# Binding the strand surface of a DUF2195 family protein

The surface covered by this 86-residue minibinder lay on a DUF2195 family protein from an unclassified Cellvibrio. It consisted mainly of β-strands, offering exposed backbone for hydrogen bonding beside nonpolar side chains, with charged loops at the margins. All structures and contacts described here came from computed models, and every binding outcome was predicted rather than measured.

Target sequence: MAAPRFSVLAALLLCACAHSQAEKNIKVESQVEGCFTLQNIALDTSKEPVLATALININTATTDCPCKSAVMKYMAYQKKDGNNFDLLSGQFSILGKESVALPIAIQKRLIFPDIPIYLSLSCSNN

Starting binder sequence: MIKLTLEKFKLENGELGVFVIAKTKNKTYVLVAGRDYGASIAYADISKEEIKEIIKELDKLIKENEDDEEVVENLKEIKKFLKFIL

Predicted starting complex, target first:
Amino acid sequence: MAAPRFSVLAALLLCACAHSQAEKNIKVESQVEGCFTLQNIALDTSKEPVLATALININTATTDCPCKSAVMKYMAYQKKDGNNFDLLSGQFSILGKESVALPIAIQKRLIFPDIPIYLSLSCSNN
Amino acid sequence: MIKLTLEKFKLENGELGVFVIAKTKNKTYVLVAGRDYGASIAYADISKEEIKEIIKELDKLIKENEDDEEVVENLKEIKKFLKFIL
């Protein structure tokens, strides 16, 4: 009687792992929180290039924005076994837009599927 | 010489997005635009000369797609962004 219950539990665990692998975890590392924050970050792997999309929340309160312009820099990477693996990096503007779409990788296979993507945000200049 | 390819897609909010893939001999740049998303560029280290060449090829791409107002709007957004970072 005990062996059948043990097998059923193992099958349920495999299903849970498959579901969690479909969920993407993006961790933002911002040096520019005084300028804006990103909300509702989502990774779209249904197309190539792979995109991260987010809502832009401009900090309109008394801000300590260190940037000299509305052009921001992003850098995407993953950490695996003590090593950094660079994905795409580039620039975007926060001026006058509600959302941003950032290319993360040219191909989905370049992304480790079970590991968070770190998204570093900084000023493009100054 | 930089070659551009245009790909249309649907953004999460349902609007039209465009990818413009810019390929040189040894580099690939990805440009993305949408009306509510603005423009972004992915590159390792793009030069001002390369930006100028991409803008020149974008003018050709805009003319080739002049019948598609929404695509042209997105391509012009990319061009405006590239001029801003130039």

Binder Ile41 and Tyr43, on the fourth strand, paired backbone to backbone with target Gln91 and Ser89, while the preceding loop met target Ser99. Binder Phe9, Phe19, Val30 and Val32 covered the patch around target Pro49, Leu51 and Pro103, and the second helix reached target Val71 and Phe92. Each step applied one or more swaps to the current lead, the best design so far.

## Step 1: F9Y

F9Y weakened the modelled interaction. On the binder's first strand, Phe9 had rested against target Lys47 and Leu51. Tyrosine instead met target Glu48 and Pro49, hydrogen bonding to the Glu48 backbone. The new bond may not have repaid the loss of nonpolar contact with the leucine.

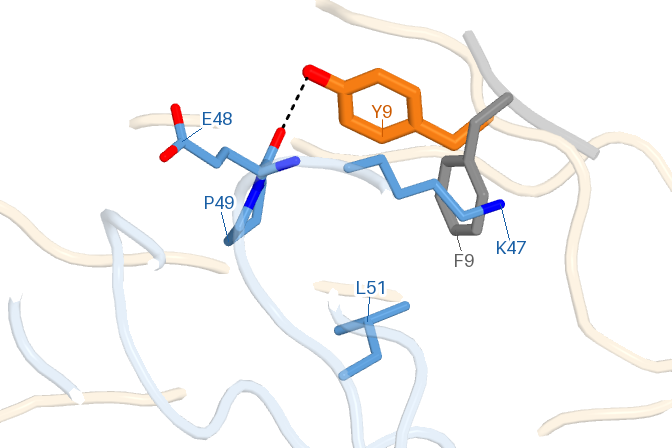
F9Y is shown with the old side chain in gray, the new in orange, and target Lys47, Glu48, Pro49 and Leu51 in blue. Dashes in these pictures mark polar contacts in a single prediction; only those that persist from model to model count as bonds in the text.

## Step 2: F9I/G38L/F81M/I85L

This combination scored far below the lead. Binder Ile9 only grazed target Leu51, and in the helix Met81 gained target Val71 but lost Ser93. Binder Leu38 and Leu85 also found new partners. Removing aromatic rings may have cost broad packing surfaces, although no swap was isolated.

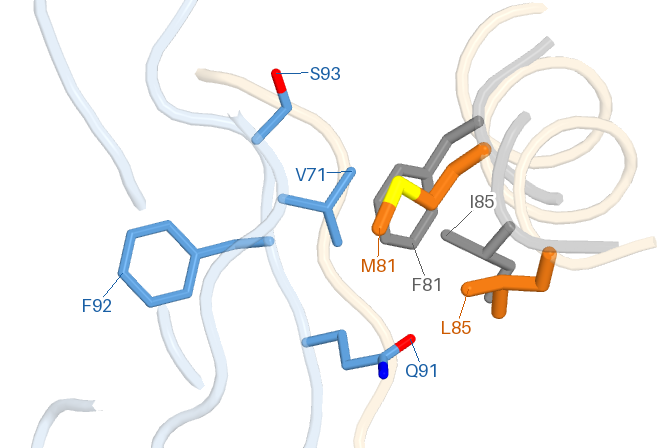
F81M and I85L appear with target Val71, Gln91, Phe92 and Ser93.

## Step 3: R35E

With R35E, the predicted interaction grew weaker. This binder loop residue bonded to target Lys97 through its backbone both before and after the charge reversal, and no salt bridge formed. Contacts loosened elsewhere, including binder Val30 against target Pro49, but the local contacts offered no explanation.

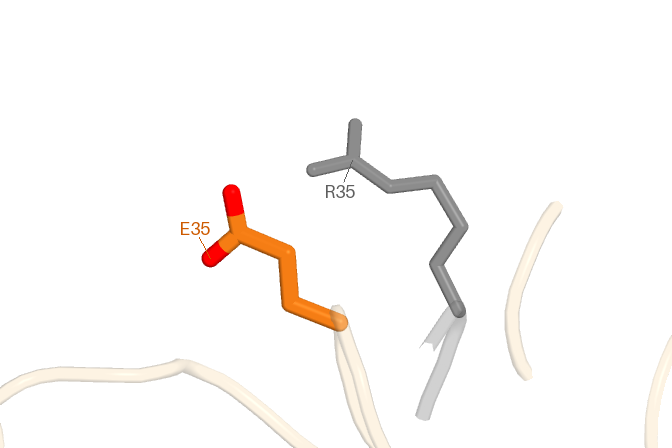
R35E is shown with no target residue near enough to draw.

## Step 4: E7R/E12P/V32P/A44W

Together these swaps scored below the lead. Binder Arg7 bonded to the backbone of target Glu48, while binder Pro12, Pro32 and Trp44 added packing against target Thr53, Ala101 and Ser89, respectively. Proline lacks a backbone amide hydrogen, so Pro32 may have unsettled the binder's third strand despite these gains.

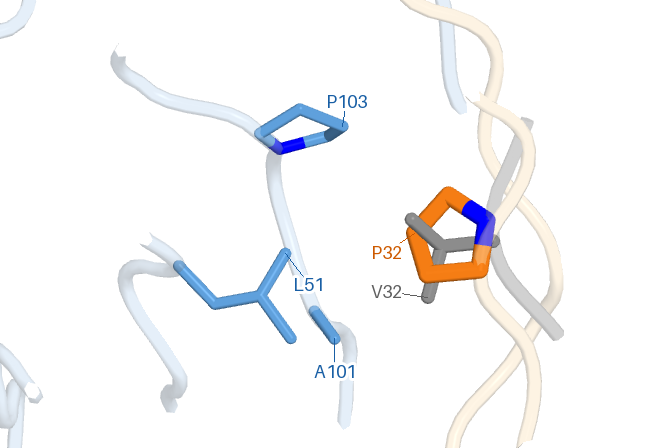
V32P sits beside target Leu51, Ala101 and Pro103.

## Step 5: D36E

The modelled interaction became much weaker with D36E. Binder Asp36 had paired its backbone with target Ser99, whereas glutamate merely skimmed that region. Since the charge was unchanged, the longer side chain probably suited the loop's geometry less well.

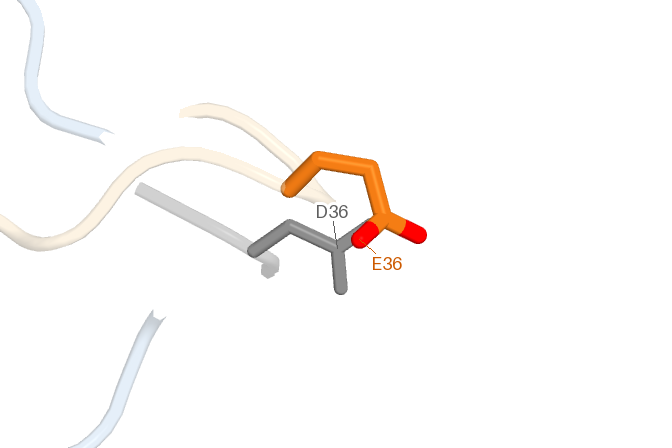
D36E appears alone, with no target residue within drawing range.

## Step 6: E7K/L11P/Y37H/F84M

This variant fell far below the lead. In the binder's loop, His37 lost the tyrosine's contact with target Thr53, and in its helix Met84 scarcely reached target Val71. Binder Lys7 and Pro11 made no lasting target contact. Reduced packing and a proline within the first strand were both plausible costs.

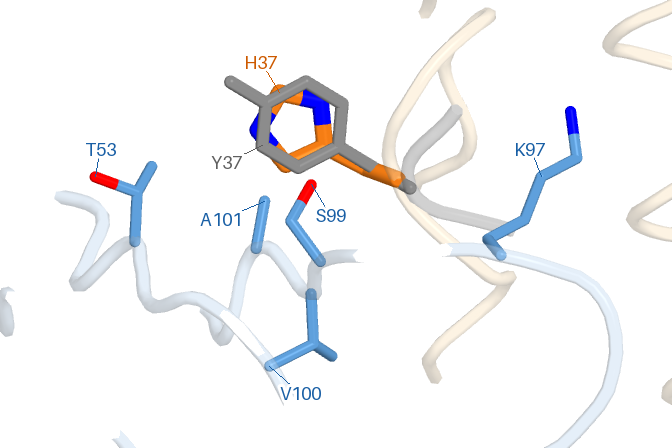
Y37H is drawn with target Thr53, Lys97, Ser99, Val100 and Ala101.

## Step 7: K10E/E12D/V30A/Y37F

These swaps gave a weaker computed interaction. Binder Asp12 lost the hydrogen bond to target Thr53 and lay near target Asp44, a potentially repulsive neighbor. Binder Ala30 no longer reached target Pro49, nor did binder Phe37 reach target Thr53, while binder Glu10 stayed peripheral. Any of the shortened side chains could have contributed.

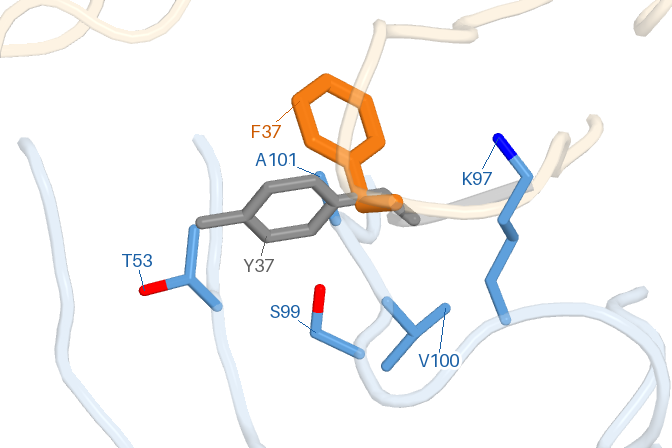
Y37F appears alongside target Thr53, Lys97, Ser99, Val100 and Ala101.

## Step 8: E12K/D36E/Y43F/I85V

The result scored below the lead. Binder Phe43 kept its strand pairing but lost the tyrosine's packing and hydrogen bond with target Gln91, suggesting a role for the hydroxyl. Binder Glu36 again lost its pairing with target Ser99. Binder Lys12 turned toward target Leu43 and Asp44, while binder Val85 stayed against target Val71.

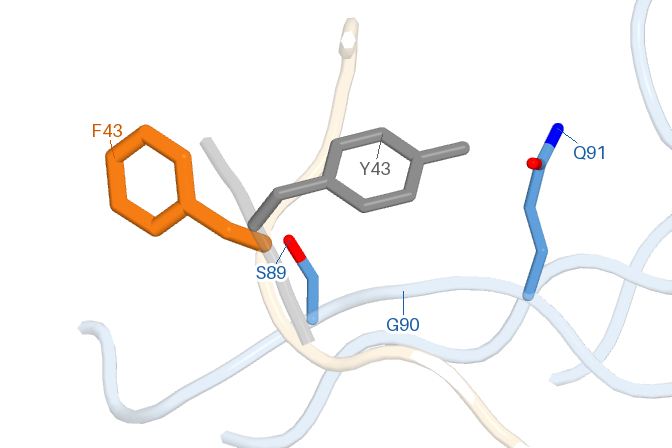
Y43F is shown beside target Ser89, Gly90 and Gln91.

## Step 9: E12P

E12P alone strengthened the modelled interaction and became the current lead. This binder loop position exchanged a hydrogen bond to target Thr53 for packing against it. Binder Val32 also gained target Ala101, and binder Asp36 paired with the backbone of target Glu98. Proline may have steadied the loop, a benefit apparently outweighed by its companions in step 4.

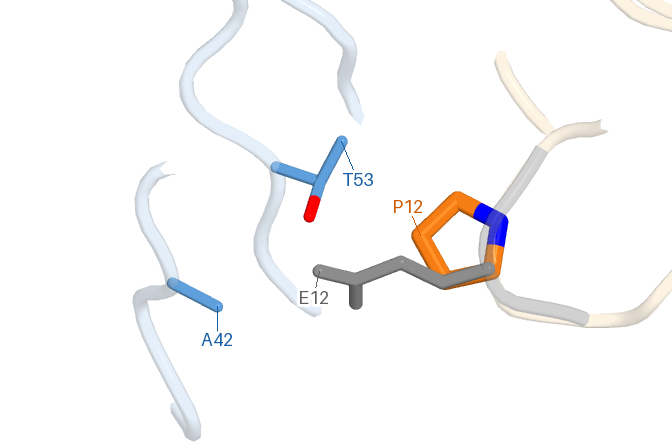
E12P is drawn with target Ala42 and Thr53.

## Step 10: F19T/A39Q/S40H/I41N

This set scored far below the new lead. On the binder's fourth strand, Asn41 lost the backbone pairing with target Gln91, and His40 left target Phe92 for Val100 and Ala101. Binder Thr19 lost target Leu51, although binder Gln39 gained target Lys97. The pattern suggested a displaced strand.

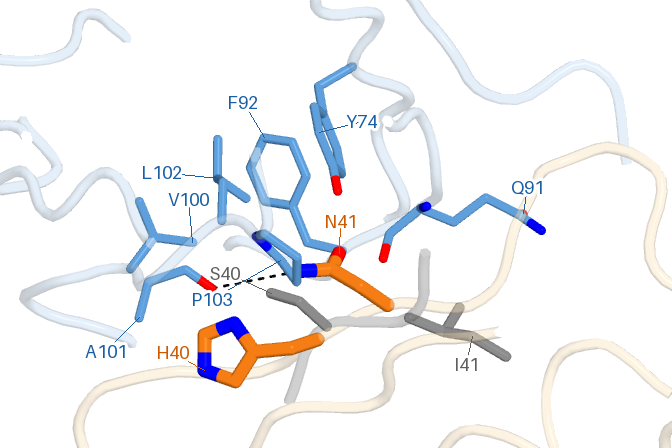
S40H and I41N appear among target residues including Gln91, Phe92, Val100, Ala101 and Pro103.

## Step 11: D36N

Predicted binding weakened with D36N. Binder Asn36 removed a negative charge near target Glu98 and packed against that residue, but lost the backbone bond to it while keeping the one to target Ser99. Relieving the repulsion was apparently insufficient in this setting.

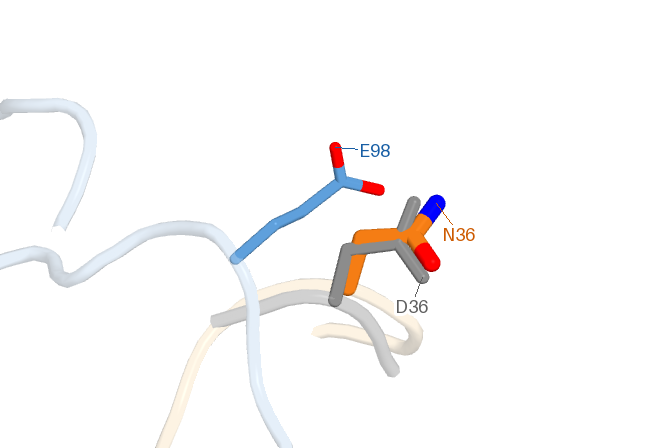
D36N is shown next to target Glu98.

## Step 12: F81Y

F81Y made the modelled interaction much weaker. The ring on the binder's helix still lay against target Gln91, Phe92 and Ser93, and added a hydrogen bond to the Phe92 backbone. These contacts did not explain so large a decline, though stripping water from a hydroxyl can be costly.

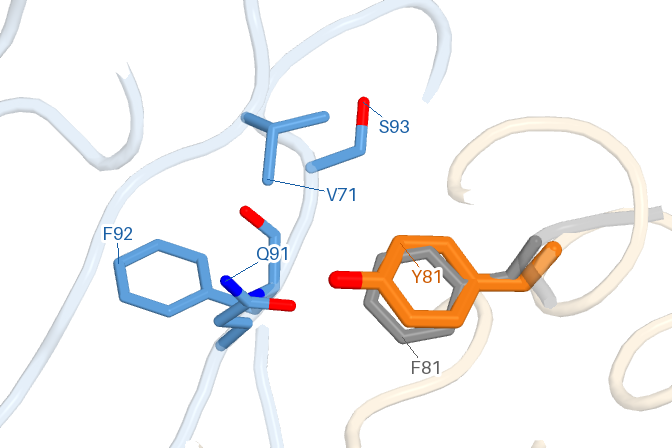
F81Y appears with target Val71, Gln91, Phe92 and Ser93.

## Step 13: L11I/D36N/A39G/A42V

This design scored far below the lead. It could not be placed reliably on the target, so its contacts could not be interpreted. In the lead, binder Ala42 had fitted against target Leu88 and Pro103, where a branched valine might have been crowded.

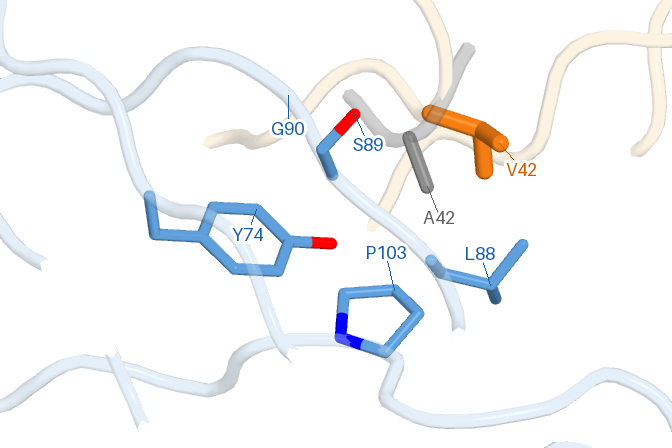
A42V is drawn with target Tyr74, Leu88, Ser89, Gly90 and Pro103.

## Step 14: A39W

A much weaker predicted interaction followed A39W. Binder Ala39 had hardly met the target, whereas tryptophan lay against target Phe92 and Ser93. However, the contacts with target Ala101 and Glu98 gained in step 9 disappeared, suggesting that the bulky ring shifted the surrounding loop.

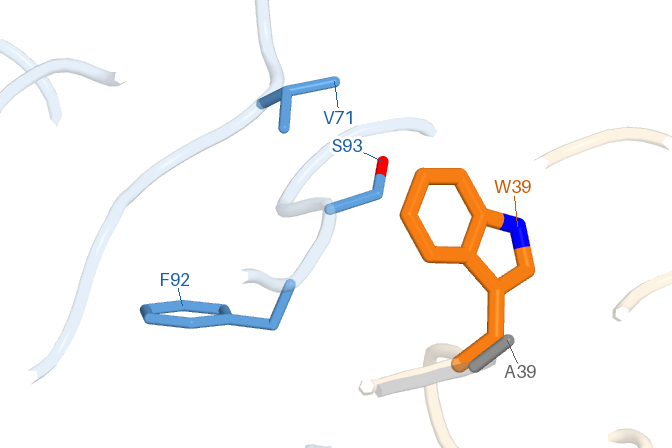
A39W sits beside target Val71, Phe92 and Ser93.

## Step 15: F19W/Y37W/A39I/Y43N

These swaps landed far below the lead. Binder Trp19 lost target Leu51, and binder Asn43 kept its backbone pairing but gave up target Gly90 and Gln91. Binder Trp37 and Ile39 added bulk without new partners, so there was seemingly little to offset the losses.

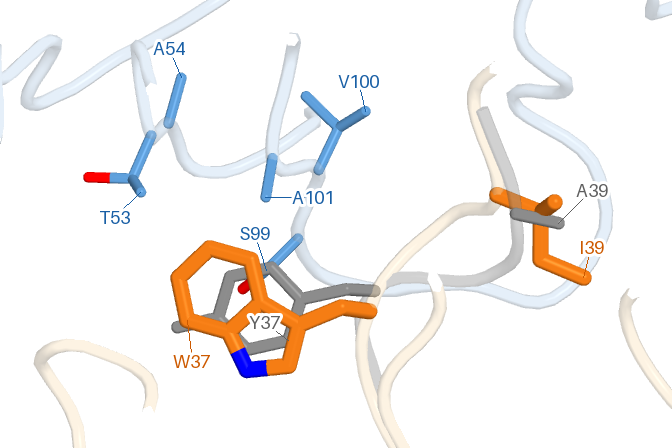
Y37W and A39I appear with target Thr53, Ala54, Ser99, Val100 and Ala101.

## Step 16: D36N/S40A/E77D/F81L

This combination scored above the lead and replaced it, carrying E12P along. Binder Ala40 gave up the serine's hydrogen bond to target Ala101 but stayed against target Phe92. Binder Leu81 settled on target Val71 and Phe92, and binder Asp77 preserved the salt bridge to target Lys97.

Backbone pairing became more extensive: binder Asn36 held target Glu98 and Ser99, while binder Gly38 and Ala39 gained bonds to target Ser99 and Ser93. Smaller side chains may have let the loop seat more closely. No single swap could take the credit, and since D36N alone had scored below its lead, context evidently mattered.

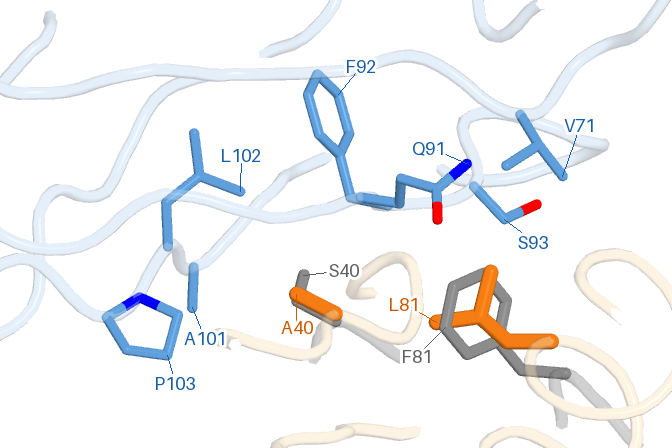
S40A and F81L are shown among target residues including Val71, Gln91, Phe92, Ser93 and Ala101.

## Step 17: L11F

L11F left the modelled interaction essentially unchanged and was not kept. On the binder's first strand, phenylalanine reached target Thr53 and Ala101, where leucine had only brushed the latter. Binder Pro12 moved from target Thr53 to Asp44, so packing may simply have been redistributed.

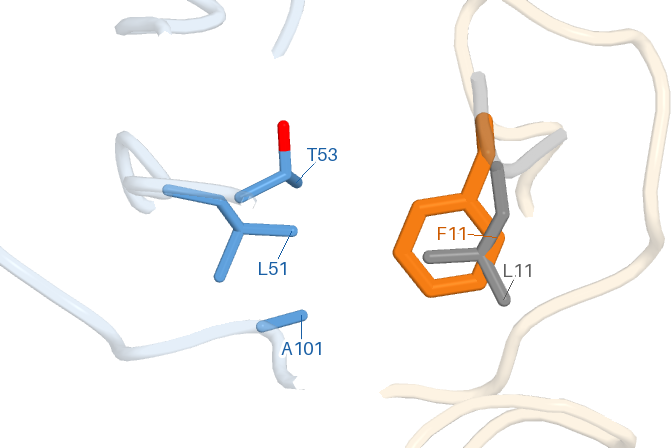
L11F is drawn with target Leu51, Thr53 and Ala101.

## Step 18: E7A/F19V/N36Y/A42V

The computed interaction weakened sharply with this set. Binder Val19 lost target Leu51, binder Tyr36 lost target Glu98, and binder position 7 stayed out of contact. Binder Val42 kept the alanine's partners, but nearby contacts with target Gln91, Phe92 and Ser93 disappeared, consistent with extra bulk lifting the strand.

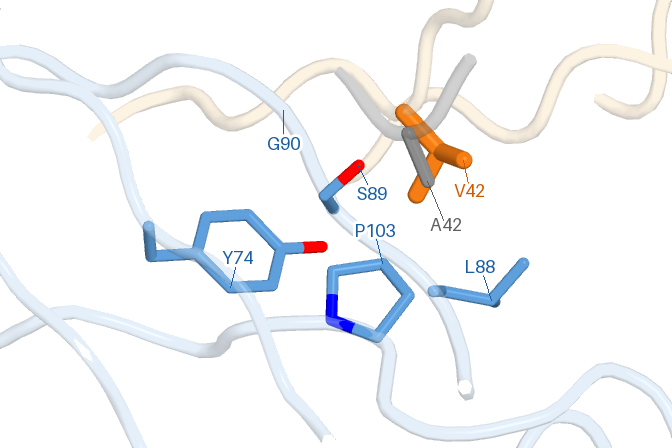
A42V appears beside target Tyr74, Leu88, Ser89, Gly90 and Pro103.

## Step 19: F19Y/I21V/A39E/I85L

This variant scored far below the lead. On the binder's second strand, Tyr19 traded target Leu51 for a bond to the target's Glu48 backbone, and Val21 lost target Pro49. Binder Leu85 still met target Gln91. A new salt bridge from binder Glu39 to target Lys97 apparently could not replace the nonpolar packing.

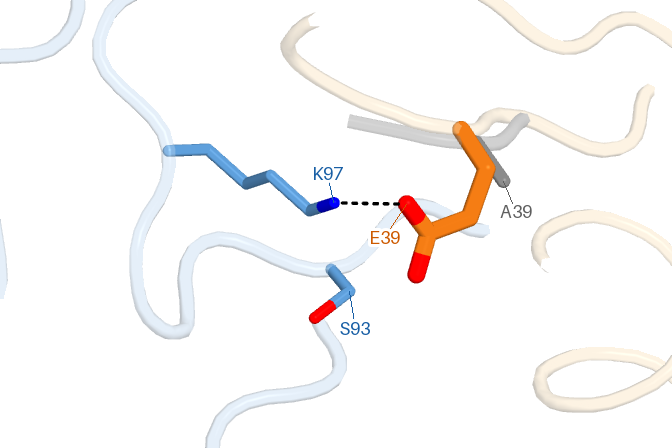
A39E is shown with target Ser93 and Lys97.

## The resulting binder: E12P/D36N/S40A/E77D/F81L

The best design was the lead from step 16, which scored far above the starting binder and had a confidently predicted interface.

Final binder sequence: MIKLTLEKFKLPNGELGVFVIAKTKNKTYVLVAGRNYGAAIAYADISKEEIKEIIKELDKLIKENEDDEEVVENLKDIKKLLKFIL

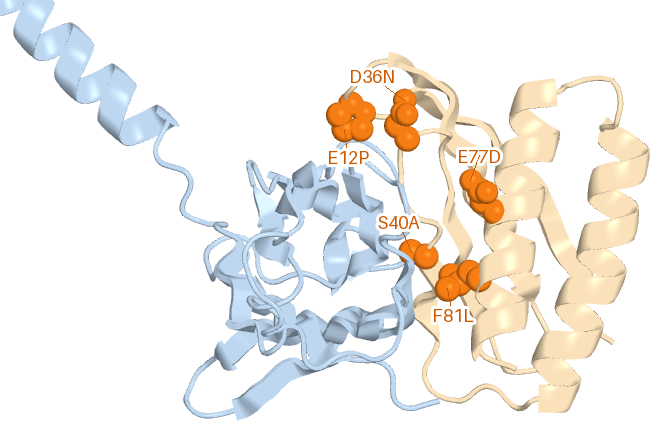
The whole final complex shows the target in pale blue and the binder in pale orange, with side chains that differ from the start as orange spheres.

## What the predictions favored for this target

The predictions favored close backbone pairing, with binder Asn36, Gly38, Ala39, Ile41 and Tyr43 running along target Ser89 to Ser93 and Glu98 to Ser99. Alanine suited binder positions 39, 40 and 42. Every variant with greater bulk there than at the start scored far lower, although only A39W was tested alone.

Around that pairing, the models preferred binder Phe9 and Phe19 on target Leu51, Val30 and Val32 of the binder on target Pro103, and tyrosines at binder positions 37 and 43. Proline at binder position 12 was the only swap shown to help by itself. In the helix, the best design had a nonpolar residue at position 81 against target Val71 and Phe92, and an acidic one at 77 facing target Lys97.

The predictions argued against tyrosine at binder positions 9 and 81, glutamate at 35 and 36 and, less certainly, proline within the strands. An added hydrogen bond or salt bridge was a poor guide to predicted binding when existing packing or backbone pairing was lost along with it.